Target, a DUF2325 domain-containing protein from Clostridia: MSILVVGGHERMEKDYLEMGKKLGFKTKVCTKKANKLASSIGNPDAVVILTSTVSHKICNIVEMKAKKQSIPIFRKKSSSKSAFTECLEEINKELKA

Starting antibody Fv, with heavy (H:) and light (L:) chains each numbered sequentially: VH: QVQLQESGPGLVKPSETLSLTCTVSGFSSSSSRWHWVRQAPGKGLEWLGVILTGRKPDYNTPFTSRLTISVDTSKNQFSLKLSSVTAADTAVYYCARQLFKVFAHWGQGTLVTVSS VL: EIVLTQSPDFQSVTPKEKVTITCRASQSVEEYLHWYQQKPDQSPKLLIKHTKELASGIPSRFSGSGSGTDFTLTINSLEAEDAATYYCQQAYEVPGTFGQGTKLEIK

Folding the sequences together gives this model.
């Protein structure tokens, strides 16, 4: 299962990657500006948006791509370690359902 | 487990509006996409449209002028209205849940006959 | 939109034989091709997701293969209960389209 994380703090990037790996996800983190985002999204199995760190423009780009390819989007307002862990556990629960 | 159930009238007169409701029960994430698919007697599956809660629906091109899909989150329901029906709209109508690009959950289907 | 063409449209088969159904996409759908089984008067049932992953509760005599534009559903040692119509579906992009179906009957 591949996951794209959009947003978060640059200092947390390694934490997001490590937490994803712990649950068996191939995790990619994108904190970059909008002009590179559309080409960076690819076709992951899920997208996580940490909305407090993401502009409306970036959210719209991600949502448009995800809509076209039916990629589920999981949103958390907080970019904290615990909020991200909750999000990954939600994804894992849906996969096993 | 997620379960889907279609409901609505089984008989609709030509030129009137076909109206169906899909009731969703069990656990479901807000990331699910909800579809309507139909199947005319003896024919294959025909995709009608999709809705994600809080977003505008997408419709299959031939139906864009006649089809309305909506969500009632307070009742865990989504609905279909197809206006100006003809005998060609006689079909079994299915609702389906999509998550991780898969239609893993389908309703039982409901037959709608368009006849005078 | 992406067109899926199944082959054959119909096949009459003897129990315990190997059955192969193909699905060809008009453009690459990567791995996002699914197979559904539909028995008379029933809703479609997911058999195989993402080209080759068996859905929960599906017997191991079913398998899927392929990539890109060419996909195959295989039933090793057909059983009488496998008489049904089989549909491929692409979920690479909206609108998710279905193949026209393949009907299997038992001789």
């Amino acid at each position: 299962m591949s996951i794209l994380v959009v947003g978060g703090h640059e200092r947390m990037e390694k934490d997001y990657l490590e937490m994803g790996k712990k649950l068996g996800f191939k995790t990619k983190v994108c904190t970059k500006k909008a002009n590179k985002l559309a080409s960076s999204i690819g076709n992951p199995d899920a997208v996580v948006i940490l909305t407090s760190t993401v502009s409306h423009k970036i959210c719209n780009i991600v949502e448009m791509k995800a809509k076209k390819q039916s990629i589920p989007i999981f949103r958390k307002k907080s970019s904290s370690k615990s909020a991200f862990t909750e999000c990954l556990e939600e994804i894992n629960k849906e996969l096993k359902a | 487990q997620v379960q889907l159930q279609e409901s609505g009238p089984g008989l609709v007169k030509p030129s009137e509006t076909l109206s169906l409701t899909c009731t969703v029960s069990g656990f479901s994430s807000s990331s699910s996409r909800w579809h309507w698919v139909r199947q005319a007697p003896g024919k294959g599956l025909e995709w009608l449209g999709v809705i994600l809660t809080g977003r505008k629906p997408d419709y299959n091109t031939p139906f864009t002028s006649r089809l309305t899909i909506s969500v009632d989150t307070s009742k865990n329901q989504f609905s279909l209205k197809l206006s100006s029906v003809t005998a060609a709209d006689t079909a079994v109508y299915y609702c389906a849940r999509q998550l991780f690009k898969v239609f893993a959950h389908w309703g039982q289907g409901t037959l709608v006959t368009v006849s005078s | 939109e992406i067109v899926l063409t199944q082959s054959p449209d119909f096949q009459s088969v003897t129990p315990k034989e190997k059955v192969t159904i193909t699905c060809r996409a008009s453009q690459s759908v990567e791995e996002y091709l699914h197979w559904y089984q539909q028995k008379p008067d029933q809703s479609p049932k997911l058999l195989i997701k993402h080209t080759k992953e068996l859905a929960s509760g599906i017997p191991s005599r079913f398998s899927g293969s392929g990539s890109g534009t060419d996909f195959t559903l295989t039933i090793n040692s057909l059983e009488a209960e496998d008489a049904a119509t089989y549909y491929c579906q692409q979920a690479y992009e909206v609108p998710g389209t279905f193949g026209q179906g393949t009907k299997l009957e038992i001789k």

The structures here are computed rather than measured, so every effect on binding is a prediction.

## Trial 1: H:Ser31Phe and L:Glu93His

In the starting design, the first parent, H:Ser31 rests against target Pro72 and Phe74 and hydrogen-bonds to the Ile73 backbone. L:Glu93 forms a salt bridge with target Lys68. Mutating both gives a large predicted loss, with no reliable binding pose. A phenyl ring may be too bulky for the serine's place, and histidine lacks the negative charge that suits Lys68.

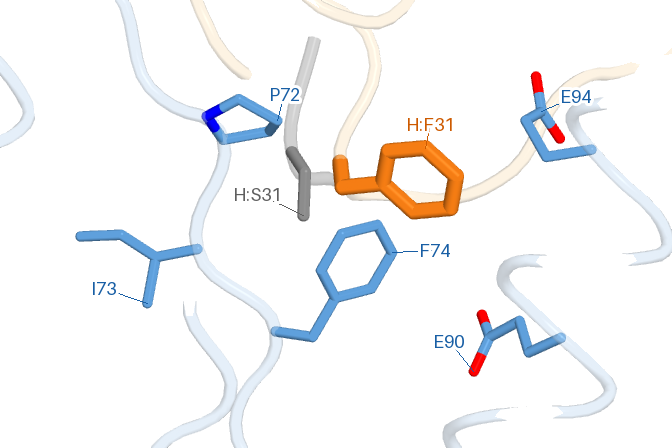
H:Ser31Phe, with the old side chain gray, the new one orange, and target residues including Pro72, Ile73 and Phe74 blue. Throughout, dashed lines are the polar contacts of just the one model drawn; a bond that most other predictions lack is treated as absent in the text.

## Trial 2: H:Arg33Ile and L:Val94Leu

H:Arg33 lies against target Ser70 and hydrogen-bonds to the Ile71 backbone, while L:Val94 bonds backbone to backbone with target Lys68. The predicted loss is large, and the complex cannot be modeled with confidence. Leucine could in principle keep a backbone bond, so isoleucine's lack of a side-chain donor is a plausible cause.

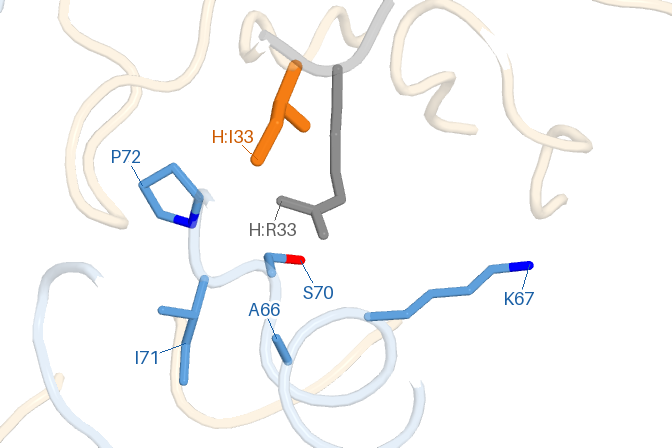
H:Arg33Ile beside target Ser70, Ile71 and Pro72.

## Trial 3: H:Arg33Ile and H:Gln98Asn

The same mutation of the arginine that bonds to target Ile71 now comes with a shortening of H:Gln98, which grazes target Ser70. A predicted loss follows. H:Ile33 still meets Ser70 but makes no bond to Ile71, and H:Asn98 stays marginal. H:Ser31 also loses its bond to target Ile73 and H:Leu99 leaves target Pro72, suggesting that the hold on this whole segment loosens.

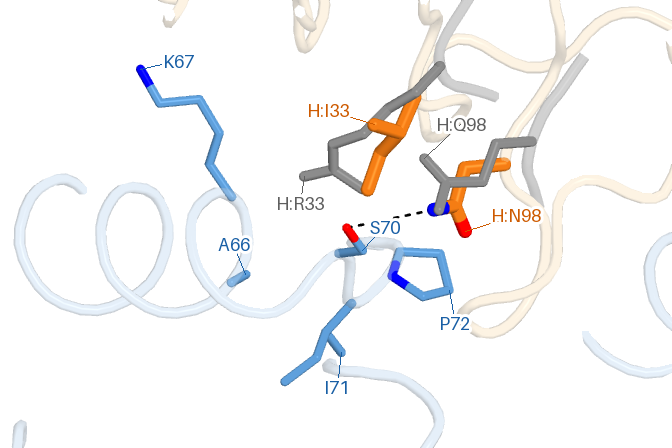
H:Arg33Ile and H:Gln98Asn near target Lys67, Ser70 and Ile71.

## Trial 4: H:Arg33Asn and H:Phe100Trp

H:Phe100, in CDR-H3, sits in a mostly hydrophobic patch of target Met1, Pro72, Phe74, Ile91, Glu94 and Leu95. Enlarging it while shortening H:Arg33, the partner of target Ile71, brings a large predicted loss. No dependable pose emerges. Tryptophan may overfill the patch, and asparagine may not reach Ile71.

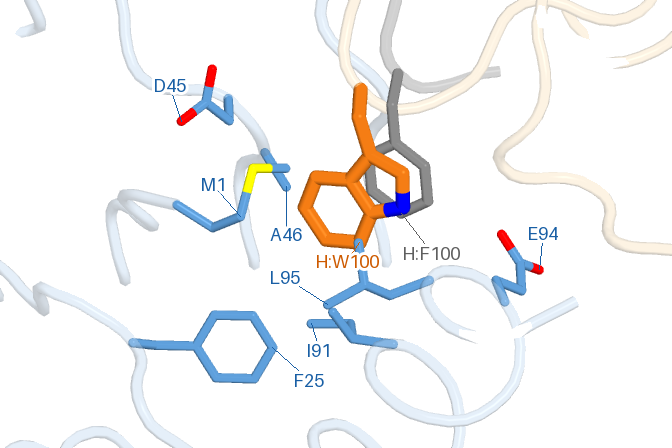
H:Phe100Trp among target Met1, Ile91, Glu94 and Leu95.

## Trial 5: H:Phe27Thr and H:Phe100Arg

H:Phe27 only brushes target Glu94, whereas H:Phe100 covers the hydrophobic patch. Replacing both rings results in a large predicted loss and leaves the pose uncertain. Placing a charged arginine among nonpolar side chains is probably costly.

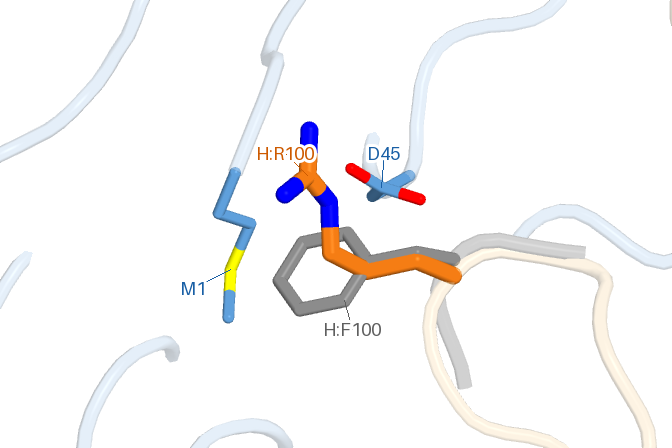
H:Phe100Arg near target Met1 and Asp45, with the parent overlaid on the new pose.

## Trial 6: H:Ser28Tyr and H:Arg33Tyr

H:Ser28 has a glancing contact with target Glu94, and H:Arg33 engages target Ser70 and Ile71. Two tyrosines produce a predicted gain, and this design becomes the parent.

H:Tyr33 keeps the Ile71 backbone bond and lies against target Lys67, Ser70 and Ile71. H:Tyr28 makes no lasting contact, and L:Tyr32 loses its bond to the target Asn43 backbone. Position 33 is the likelier source of the gain, though it is not tested alone: tyrosine offers a donor and a broad ring without putting a positive charge near Lys67.

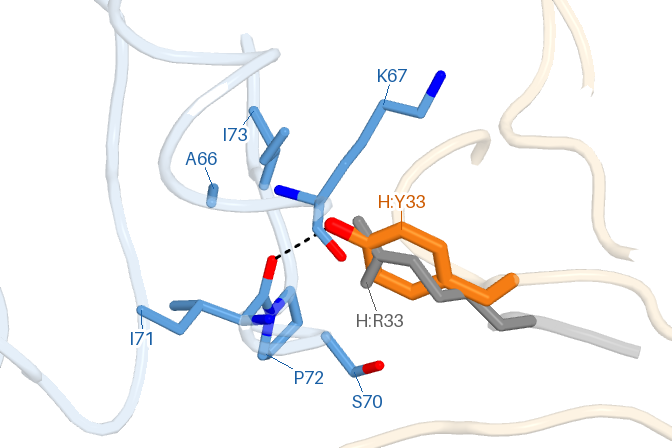
H:Arg33Tyr beside target Lys67, Ser70 and Ile71.

## Trial 7: H:Tyr33Ile and H:Phe100Met

Nonaromatic side chains replace the tyrosine bonded to target Ile71 and the phenylalanine in the hydrophobic patch. Against the new parent, this is a large predicted loss.

H:Ile33 touches target Ser70 and Pro72 without the hydrogen bond. H:Met100 reaches target Met1, Asp45 and Leu95 but misses Pro72, Phe74, Ile91 and Glu94. Some contacts form elsewhere, but the salt bridges from H:Arg55 to target Glu63 and from H:Arg97 to target Glu94 break. The rings may therefore help seat the surrounding loops.

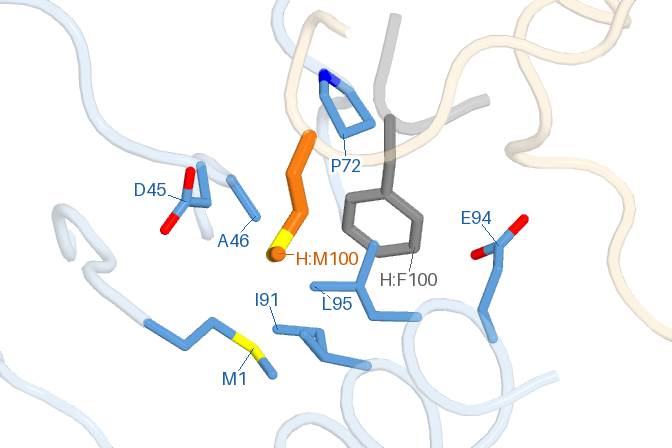
H:Phe100Met among target Met1, Asp45, Pro72 and Leu95.

## Trial 8: H:Thr53Glu and H:Phe100Asn

H:Thr53 has no stable contact with the target, while H:Phe100 spans the patch around target Pro72 and Leu95. The pair shows a large predicted loss, with no trustworthy pose. A small polar amide is probably a poor match for that surface, and the glutamate's part is unknown.

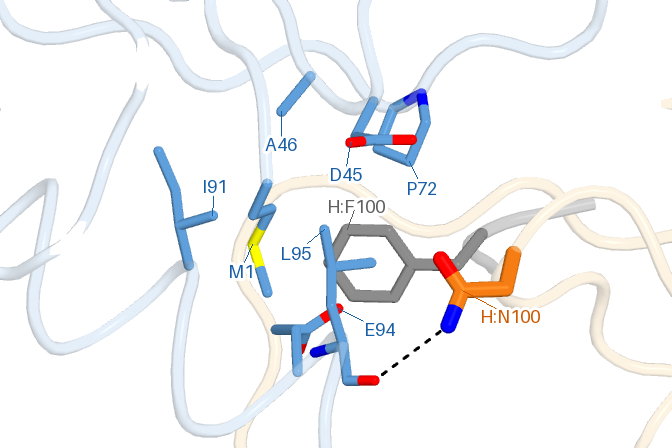
H:Phe100Asn near target Met1, Pro72, Ile91 and Leu95.

## Trial 9: H:Phe100Ile and L:Val94Trp

Isoleucine takes the ring's place in the patch, and tryptophan replaces the valine whose backbone bonds to target Lys68. The outcome is a large predicted loss, and the binder cannot be placed reliably. Branched isoleucine may fail to mimic a flat ring, or tryptophan may crowd Lys68.

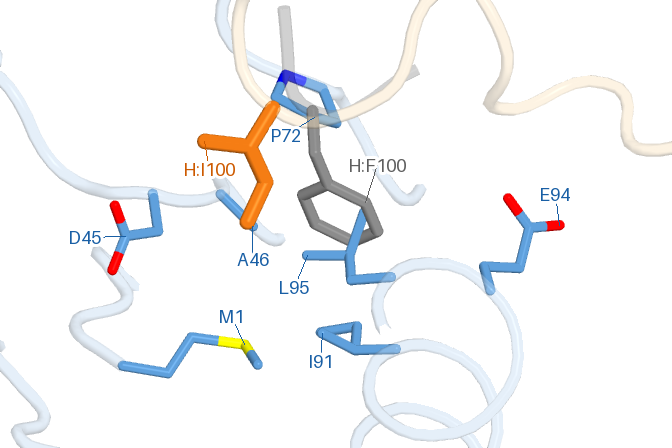
H:Phe100Ile among target Met1, Pro72, Ile91 and Leu95.

## Trial 10: H:Tyr33Leu and H:Gln98Asp

In the parent, H:Tyr33 hydrogen-bonds to target Ile71 and H:Gln98 to target Ser70. Changing both causes a large predicted loss, with the pose left in doubt. Neither new side chain can donate a hydrogen bond, which could release this target loop.

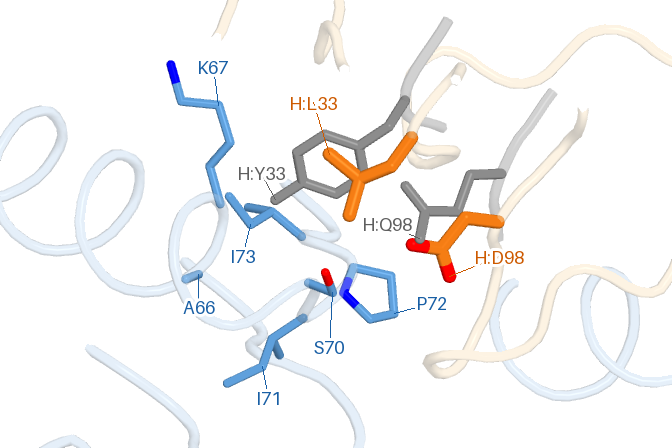
H:Tyr33Leu and H:Gln98Asp beside target Ser70, Ile71 and Pro72.

## Trial 11: H:Ser31Gly and H:Phe100Gly

Both old residues touch target Phe74, and H:Phe100 covers the rest of the patch as well. A large predicted loss accompanies the glycines, and no convincing pose is found. Removing the ring probably leaves the patch bare, and both loops may become more flexible.

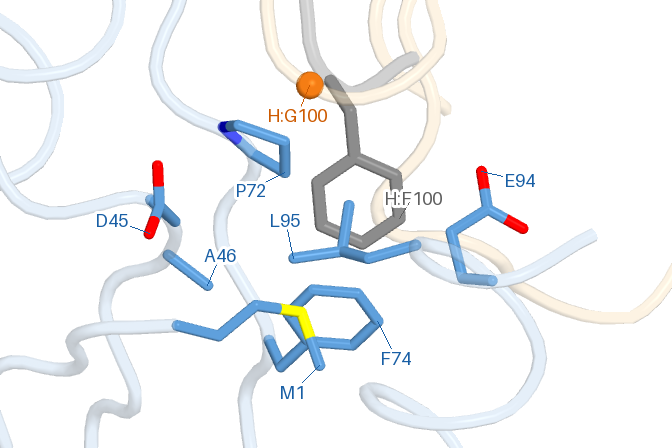
H:Phe100Gly near target Met1, Pro72, Phe74 and Leu95.

## Trial 12: H:Ser29Gly and H:Tyr33Phe

H:Ser29, which skims target Glu94, gives up its side chain, and H:Tyr33, bonded to target Ile71, gives up its hydroxyl. The result is a predicted loss. H:Phe33 retains the contacts with target Lys67, Ser70 and Ile71 but lacks the backbone bond. This suggests that the hydroxyl matters, although the glycine may contribute.

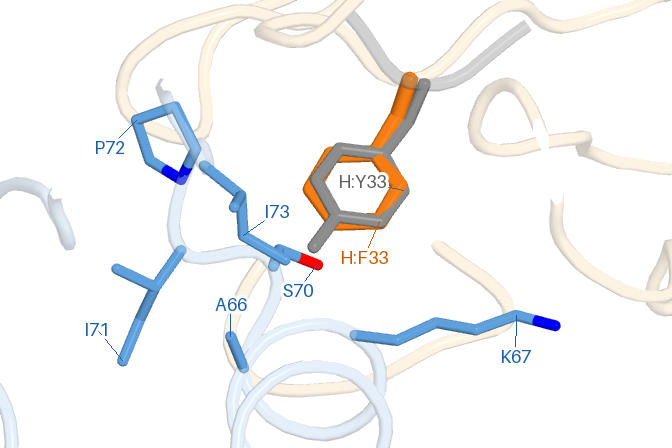
H:Tyr33Phe beside target Lys67, Ser70 and Ile71.

## Trial 13: H:Ala104Lys and L:Tyr32Ile

H:Ala104 makes no consistent target contact, and L:Tyr32 now only grazes target Asn43. These mutations yield a large predicted gain, and both are carried forward in the new parent.

H:Lys104 hydrogen-bonds to the backbone of target Ala97, the last residue shown, and L:Ile32 settles against Asn43. L:Tyr92 adds a backbone bond to Asn43, H:Phe100 reaches target Ala46, and L:Val94 rests on target Lys68, though H:Tyr33 leaves target Lys67. Lysine's length probably bridges a gap, while the smaller isoleucine may let the light chain sit closer. Their contributions cannot be separated.

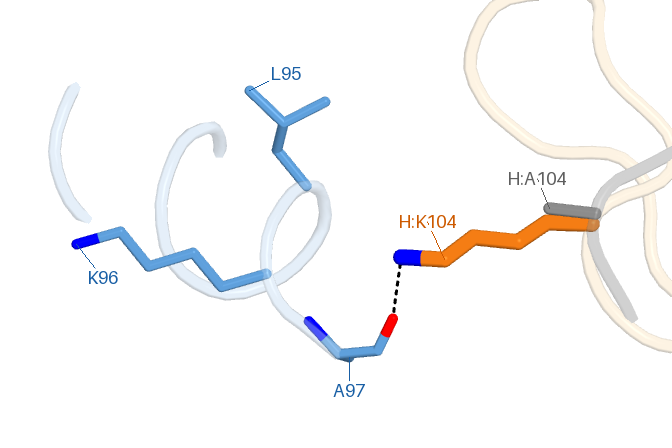
H:Ala104Lys near target Leu95, Lys96 and Ala97, with the parent overlaid on the new pose.

## Trial 14: H:His105Tyr and L:Ile32Thr

H:His105 lightly touches target Ala97, and L:Ile32 leans on target Asn43. Mutating them leads to a predicted loss. H:Tyr105 remains peripheral, while L:Thr32 holds no steady contact. The bonds from L:Tyr92 to Asn43 and from H:Lys101 to target Gln69 also disappear. Threonine may be too small or polar to support this edge of the interface.

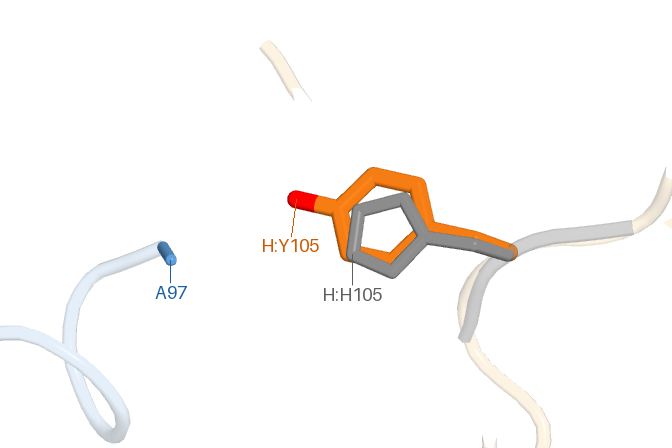
H:His105Tyr near target Ala97, with the parent overlaid on the new pose.

## Trial 15: H:Ser31Gly and H:Tyr33Ile

H:Ser31 contacts target Phe74, and H:Tyr33 lies along target Ser70 to Pro72, bonding to Ile71. Here the predicted loss is large. H:Ile33 keeps only Ser70, and H:Gly31 just brushes target Pro72 and Ile73. H:Ser29 gains contacts with target Glu90 and Glu94 as the light chain loses contacts with target Asn43, suggesting that the binder shifts.

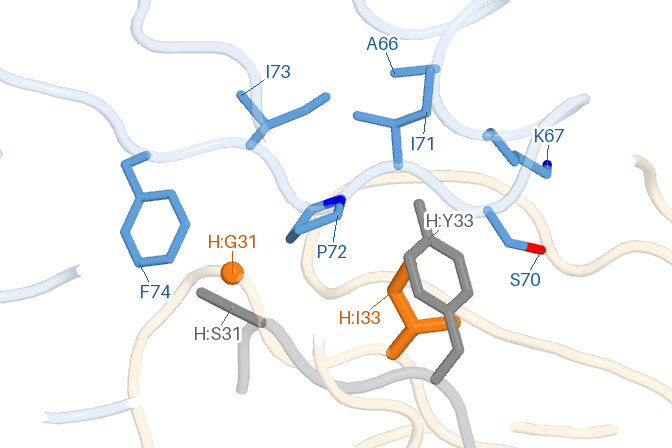
H:Tyr33Ile and H:Ser31Gly along target Ser70 to Phe74.

## Trial 16: H:Leu99Val and H:Phe100Leu

H:Leu99 rests on target Pro72 and Glu94, next to H:Phe100 in the patch. Making both smaller while keeping them hydrophobic gives a predicted loss. H:Val99 touches target Leu95 instead, and H:Leu100 keeps only target Met1, Asp45 and Leu95. H:Ser32 gains a bond to Glu94, but H:Gln98 loses its bond to target Ser70. The smaller pair seems unable to span the patch.

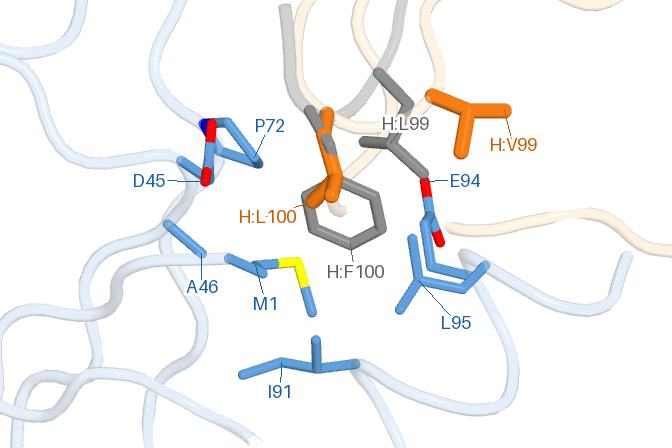
H:Phe100Leu and H:Leu99Val among target Met1, Pro72, Glu94 and Leu95.

## Trial 17: H:Phe27His and L:Glu93His

In this parent, H:Phe27 lies against target Glu94 and Ala97, while L:Glu93 only skims target Lys68 and Gln69. The histidines register a predicted loss. H:His27 merely grazes target Lys93 and Glu94, and L:His93 stays marginal at Lys68. More distant contacts also go, including that of L:Ile32 with target Asn43. A smaller, more polar ring at H:27 probably covers the target's C-terminal end less well.

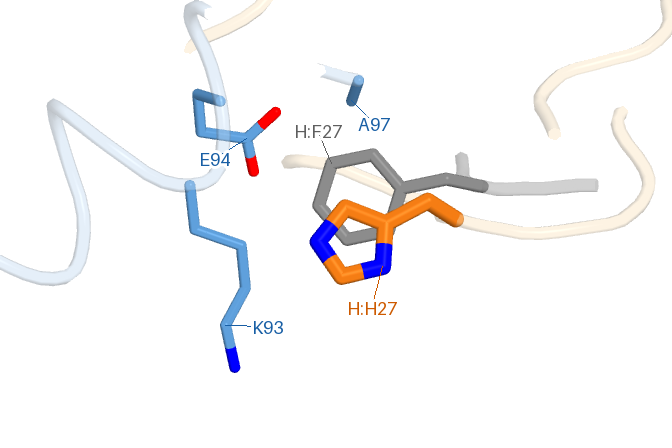
H:Phe27His beside target Lys93, Glu94 and Ala97.

## The final design and what the predictions favor

The best design comes from trial 13 and carries H:Ser28Tyr, H:Arg33Tyr, H:Ala104Lys and L:Tyr32Ile, for a large predicted gain over the start and a confidently modeled interface.

Final sequence: VH: QVQLQESGPGLVKPSETLSLTCTVSGFYSSSSYWHWVRQAPGKGLEWLGVILTGRKPDYNTPFTSRLTISVDTSKNQFSLKLSSVTAADTAVYYCARQLFKVFKHWGQGTLVTVSS VL: EIVLTQSPDFQSVTPKEKVTITCRASQSVEEILHWYQQKPDQSPKLLIKHTKELASGIPSRFSGSGSGTDFTLTINSLEAEDAATYYCQQAYEVPGTFGQGTKLEIK

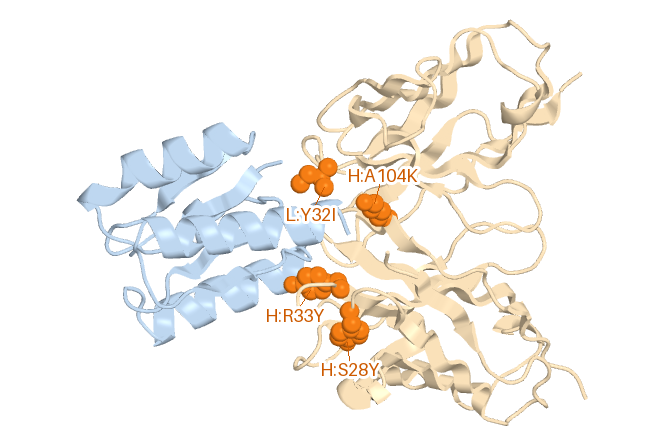
The final complex, with the target pale blue, the binder pale orange and side chains that differ from the start as orange spheres.

At the center, the predictions favor two aromatic residues. H:Phe100, beside H:Leu99, covers the target's hydrophobic patch of Met1, Pro72, Phe74, Ile91 and Leu95. H:Tyr33 combines a ring against target Ser70 to Pro72 with a donor for the Ile71 backbone.

At the edges, they favor a long donor, lysine, at H:104 for target Ala97, a compact hydrophobic isoleucine at L:32 for target Asn43, and phenylalanine at H:27. The best design also keeps complementary charges, pairing H:Arg55, H:Asp58 and H:Arg97 with target Glu63, Lys67 and Glu94, respectively.

The predictions argue against larger, smaller or polar replacements for H:Phe100, against short or nondonating side chains at H:33, and against phenylalanine or glycine at H:31. Every trial changes two residues at once, so these preferences are inferences, best supported at H:33 and H:100, where the pattern recurs with different partners.